This site asks a binder to cover greasy helical surfaces while accommodating the acidic side chains scattered among them. The target is a protein from Pseudomonadota, annotated as "RNA signal recognition particle 4.5S RNA". The binder is an antibody Fv, with its heavy chain (HC) and light chain (LC) each numbered sequentially.

Target: MQYVDGFLAAVPTDKKQEYIEHASMAAEVFRDYGAIRLVENWGDDVPDGEVTSMPMAVQCKPGETVVMSWIIWPSKEARDAGIEAR

Starting binder: VH: QVQLVQSGAEVRKPGASVTVSCKTSGYTFTDYNMVWVRQAPGQGLEWMGVIVRRNGTTYFAQKFKGRVTLTRDTSTSTVFMELSSLRSDDTAIYYCARLDNRDRGGKRASIFDFWGQGTLVTVSS VL: DIVMTQSPLSLPVTPGEAASISCRSSQSLGFPPFPQYLDWYLQKPGQSPQLLIYLVSNRYTGVPHRFSGSGSGTEFTLKISRVEAEDVGVYYCMQGFAYYTFGQGTKVEIK

All structures and binding effects here are model predictions, not experimental findings. Each variant is compared with the template, the best design so far.

## HC 99

Q: Is HC L99->K something I'd regret ordering?

A: Not really; predicted binding is about unchanged. In CDR-H3, leucine only grazes target A85, whereas lysine hydrogen-bonds to the backbone of target E84, A85 and R86. The cost of shedding water from its charge may offset those bonds. The template stays.

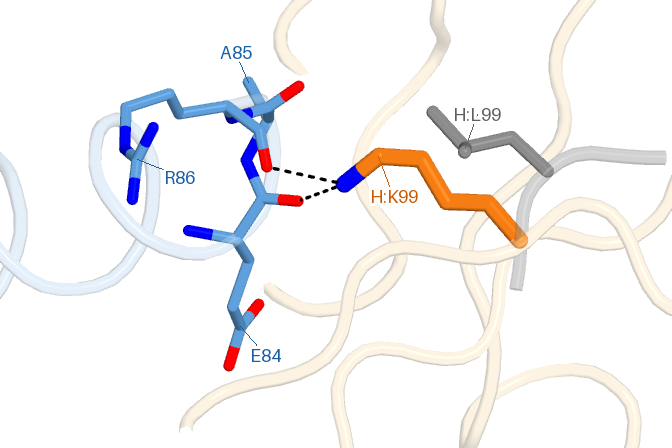
HC L99->K beside target E84, A85 and R86, with the old side chain gray, the new one orange and the target blue. These views use one predicted model apiece and draw its polar contacts as dashes; the text goes by what most predictions agree on, which may be fewer bonds.

## LC 29

Q: What is the predicted binding effect of LC L29->M?

A: None. Both hydrophobic side chains merely brush target H22 from CDR-L1, so the exchange has little to alter. The template stays.

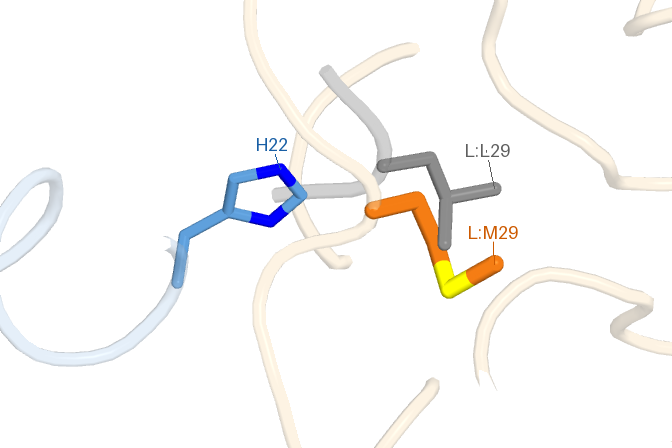
LC L29->M near target H22.

## HC 55 and 108

Q: Would HC N55->I with HC R108->Q disrupt binding?

A: No, modelled binding looks undisturbed. Position 55 remains at the fringe of target A81. Glutamine loses the arginine's hydrogen bond to the target I83 backbone, which suggests that bond is dispensable here. Neither swap is kept.

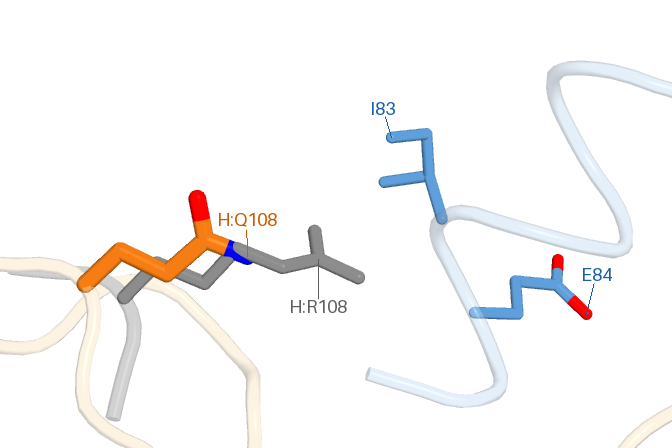
HC R108->Q near target I83 and E84.

## LC 34

Q: Would I regret ordering LC F34->I?

A: No, it improves predicted binding. Phenylalanine scarcely reaches target F7, while isoleucine packs against target Y19. LC S28 also gains a hydrogen bond to target E18, though LC F31 leaves target H22. The smaller, branched side chain may let CDR-L1 settle better. This becomes the template.

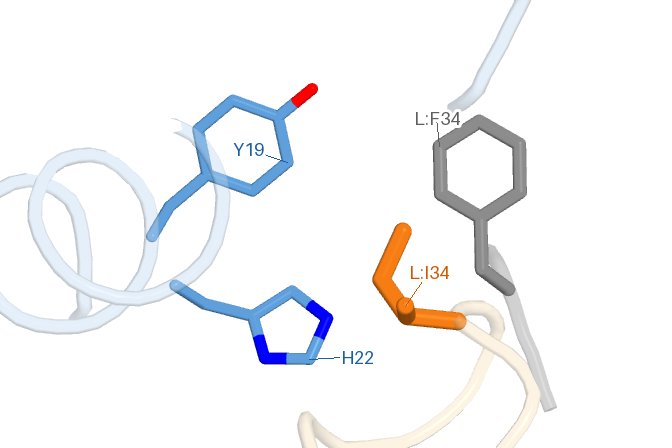
LC F34->I near target Y19 and H22, with the old binder laid onto the new pose.

## HC 101 and LC 33

Q: What verdict describes the predicted binding effect of HC N101->S with LC P33->N?

A: Decline. Serine keeps a hydrogen bond to the target E84 backbone but loses asparagine's bond and packing with target R86, perhaps because it is shorter. LC N33 gives up proline's contact with target A10. Either loss could be responsible, and the template stays.

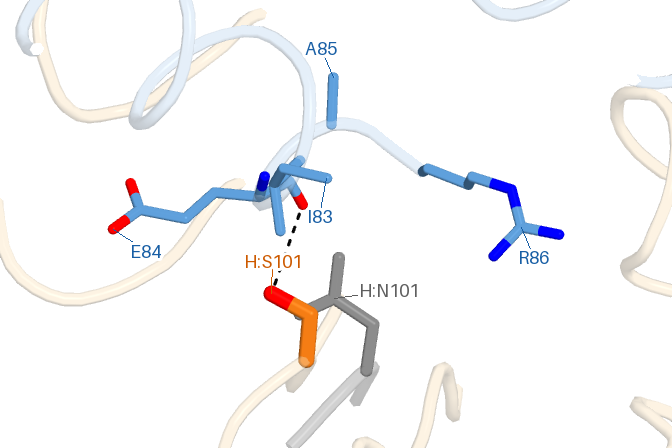
HC N101->S beside target I83, E84, A85 and R86.

## HC 108 and LC 99

Q: Would HC R108->S with LC Y99->V disrupt binding?

A: Yes, predicted binding weakens. Serine loses contact with target I83. In CDR-L3, tyrosine lies against target D32 and Y33 and hydrogen-bonds to D32; valine has neither the reach nor the hydroxyl. Since losing the arginine was tolerated earlier, the tyrosine is the likelier cause. Both swaps are dropped.

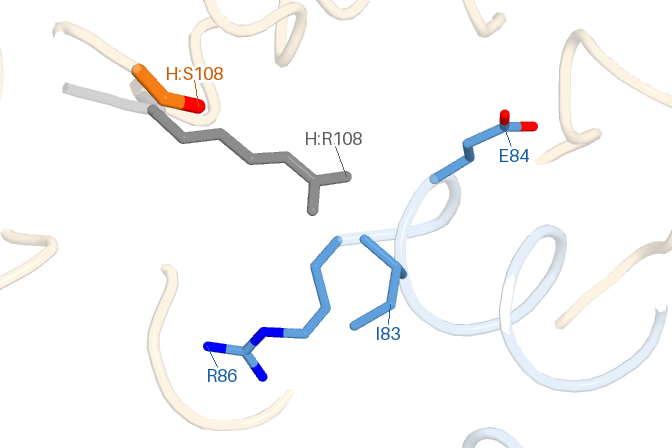
HC R108->S near target I83, E84 and R86.

## HC 54 and 59, LC 97 and 99

Q: Are HC R54->I, HC Y59->K, LC F97->W and LC Y99->I a set I'd regret ordering?

A: Probably; predicted binding gets much worse. HC I54 loses the salt bridge to target E84, and LC I99 loses the hydrogen bond to target D32. HC K59 pairs with D32 but leaves target A85, while LC W97 extends to target V29. The new contacts apparently cannot cover the losses, though no swap is isolated. The template stays.

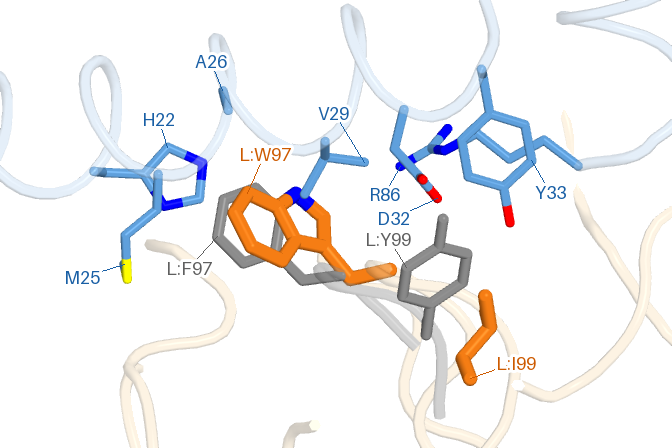
LC F97->W and Y99->I beside target H22, M25, A26, V29, D32, Y33 and R86.

## LC 30

Q: In brief, what is the predicted binding effect of LC G30->L?

A: Steep decline. The backbone hydrogen bond to target H22 survives, but the neighbors shift: LC S28 loses target E18, and LC F31 trades target V11 for H22 and A23. Glycine allows backbone angles that leucine disfavors, which may matter in this template's loop. The swap is not kept.

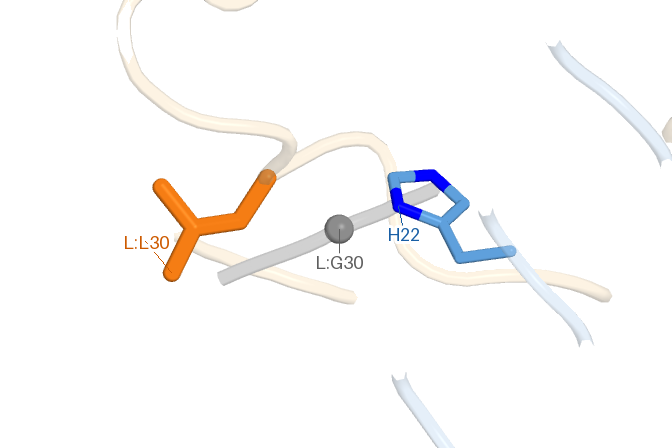
LC G30->L beside target H22.

## HC 54 and LC 33

Q: Would HC R54->Q with LC P33->Y disrupt binding?

A: No, it enhances predicted binding. In CDR-H2, glutamine replaces the salt bridge to target E84 with a hydrogen bond and adds packing against target A81, so a neutral donor seems sufficient. Tyrosine exchanges proline's contact with target A10 for a hydrogen bond to target K61. The credit cannot be divided, and both swaps enter the template.

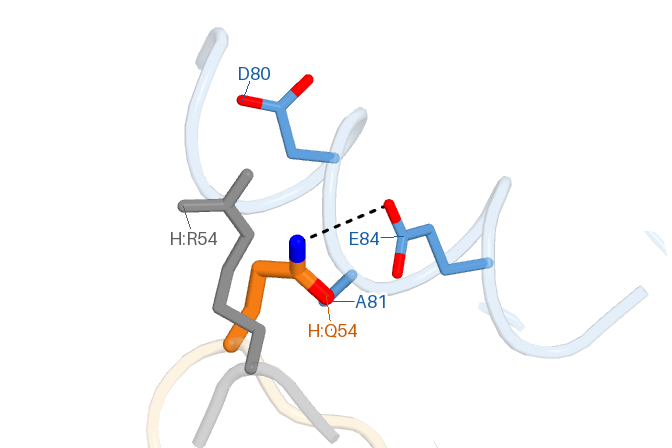
HC R54->Q beside target D80, A81 and E84.

## HC 53 and 108, LC 37 and 99

Q: Would I regret ordering HC R53->N, HC R108->F, LC Y37->F and LC Y99->F together?

A: Probably; predicted binding is far worse. The variant cannot be placed reliably on the target, so its contacts are unknown. The swaps remove the charge that pairs HC 53 with target E84 and the hydroxyl that links LC 99 to target D32. These are likelier causes than HC 108 and LC 37, which are only marginal contacts in the template. Nothing is kept.

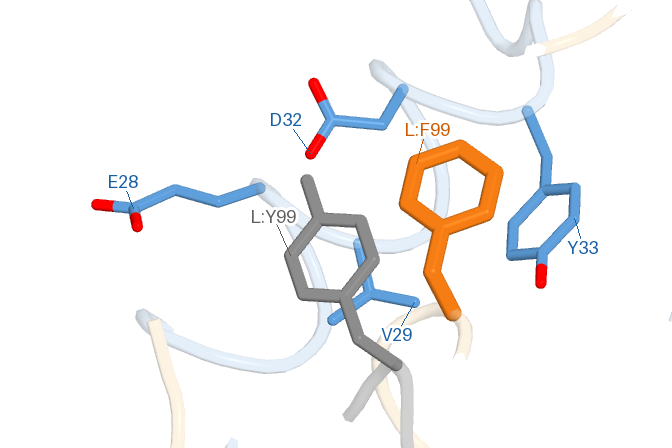
LC Y99->F near target E28, V29, D32 and Y33.

## HC 53 and 99, LC 34 and 37

Q: What is the predicted binding effect of HC R53->K, HC L99->K, LC I34->F and LC Y37->S?

A: Improvement. HC K53 preserves the salt bridge to target E84, and HC K99 hydrogen-bonds to the target E84 and A85 backbone. LC S37 gives up a faint contact with target R86. Where isoleucine touches target A9, the restored LC F34 packs against target F30 and R86, a fit it lacks in the starting design.

HC L99->K alone was neutral and LC F34 was once better replaced, so context appears to matter. All four swaps join the template.

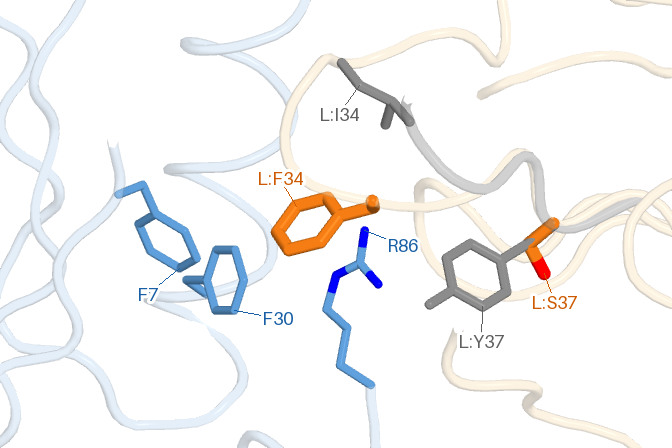
LC I34->F and Y37->S near target F7, F30 and R86, with the old binder laid onto the new pose.

## HC 52 and 101

Q: Would HC V52->A with HC N101->G disrupt binding?

A: Yes, modelled binding falls. Valine fits against target A81, E84 and A85, a patch alanine hardly reaches. Glycine forfeits asparagine's hydrogen bonds to the target E84 side chain and backbone. Both swaps plausibly loosen the hold around E84, and the template stays.

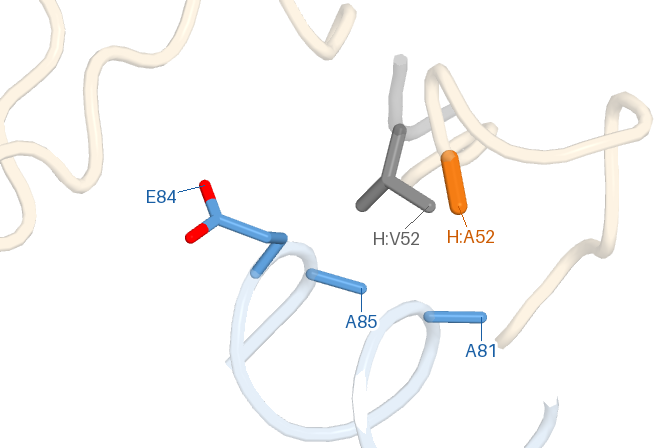
HC V52->A near target A81, E84 and A85.

## LC 33

Q: Is LC Y33->P something I'd regret ordering?

A: Not really; predicted binding is about the same. In this template, tyrosine contacts target F7, L8, A9, Y19 and S69, while proline makes no lasting contact. New packing by LC F31 on target K15 and E18, and by LC F34 on target A9, may compensate. The template keeps tyrosine.

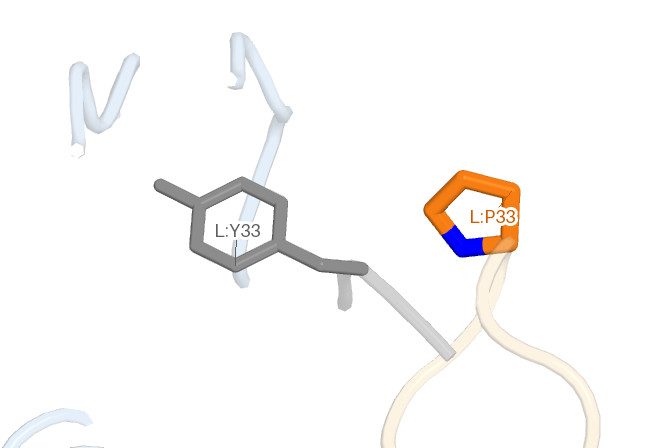
LC Y33->P with the old binder laid onto the new pose and no target residue close enough to draw.

## HC 33 and LC 31

Q: What verdict describes the predicted binding effect of HC N33->D with LC F31->E?

A: Decline. In CDR-H1, aspartate replaces a hydrogen bond to target E84 with a nearby like charge. Glutamate gains a salt bridge to target R86 but abandons phenylalanine's packing on target Y19, H22 and A23. Repulsion and lost burial could both contribute. The template stays.

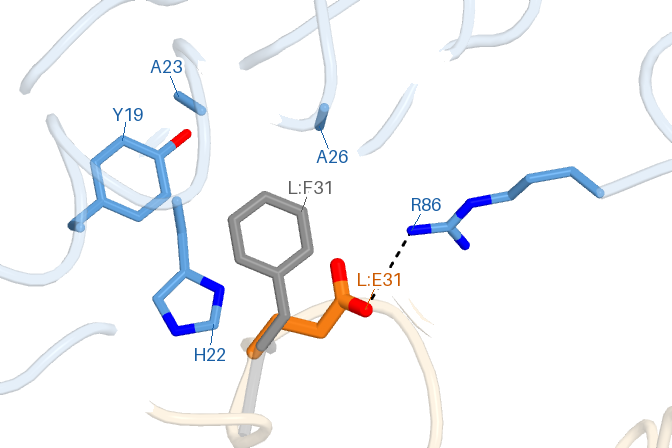
LC F31->E near target Y19, H22, A23, A26 and R86.

## HC 33, 59, 101 and 110

Q: Would HC N33->S, Y59->V, N101->M and S110->D together disrupt binding?

A: Yes, predicted binding drops sharply. HC S33 still bonds to target E84, and position 110 still only skims target R86. HC V59 keeps target Y33 but loses A81, A85 and the bond to the G82 backbone. HC M101 touches target E84 without asparagine's hydrogen bonds. Those two swaps are the likeliest causes, and the template stays.

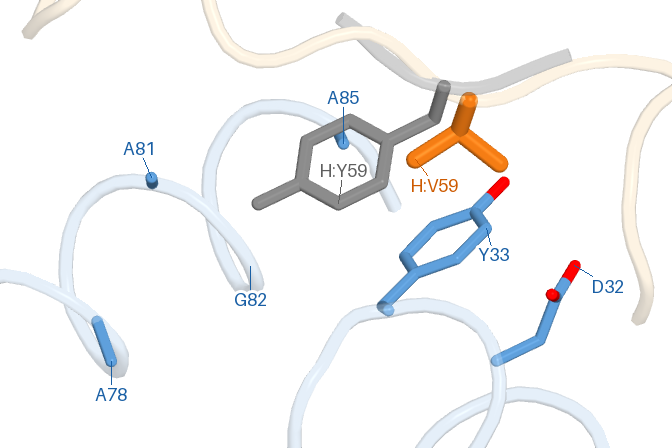
HC Y59->V near target D32, Y33, A78, A81, G82 and A85.

## LC 30 and 98

Q: Would I regret ordering LC G30->L with LC A98->I?

A: No, predicted binding improves. Alanine touches only target M25, whereas isoleucine also covers A26 and V29, a nonpolar helix face suited to a larger hydrophobe. Position 30 barely meets target H22 before or after. LC G30->L was very costly alone on an earlier template, so isoleucine is the likelier source of the gain, though the loop around position 30 has since changed. Both swaps are kept.

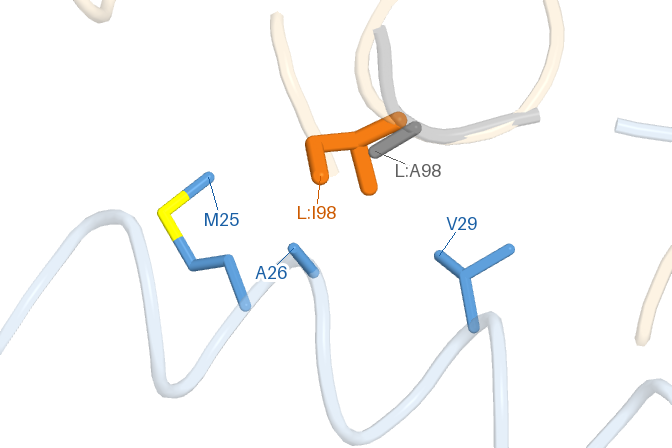
LC A98->I beside target M25, A26 and V29.

## The resulting design

This last variant is the best overall, with a confidently modelled interface and far better predicted binding than the start. It carries HC R53->K, R54->Q and L99->K, plus LC G30->L, P33->Y, Y37->S and A98->I.

Final binder: VH: QVQLVQSGAEVRKPGASVTVSCKTSGYTFTDYNMVWVRQAPGQGLEWMGVIVKQNGTTYFAQKFKGRVTLTRDTSTSTVFMELSSLRSDDTAIYYCARKDNRDRGGKRASIFDFWGQGTLVTVSS VL: DIVMTQSPLSLPVTPGEAASISCRSSQSLLFPYFPQSLDWYLQKPGQSPQLLIYLVSNRYTGVPHRFSGSGSGTEFTLKISRVEAEDVGVYYCMQGFIYYTFGQGTKVEIK

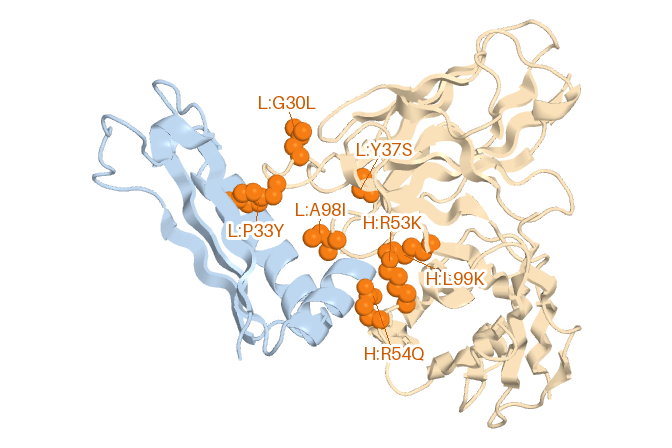
The final complex, with the target pale blue, the binder pale orange and side chains that differ from the start as orange spheres.

## What this target wants

Around target E84, the predictions favor hydrogen-bond donors and a positive charge: HC N33, K53, Q54 and N101, with HC K99 reaching the backbone. HC V52 and Y59 supply the bulk to cover target A81 and A85.

Along the helix from target Y19 to Y33, they favor nonpolar packing from LC F31, F97 and I98, plus the ring and hydroxyl of LC Y99 at target D32. The best choices at LC 30 and 34 seem to depend on the surrounding loop, while LC 29 and 33 tolerate some change.

The predictions argue against an acid beside target E84, a charge replacing LC F31, smaller residues at HC 52 or 59, and replacing HC N101 or LC Y99. Each of these warnings comes from combined swaps, so its individual weight is uncertain.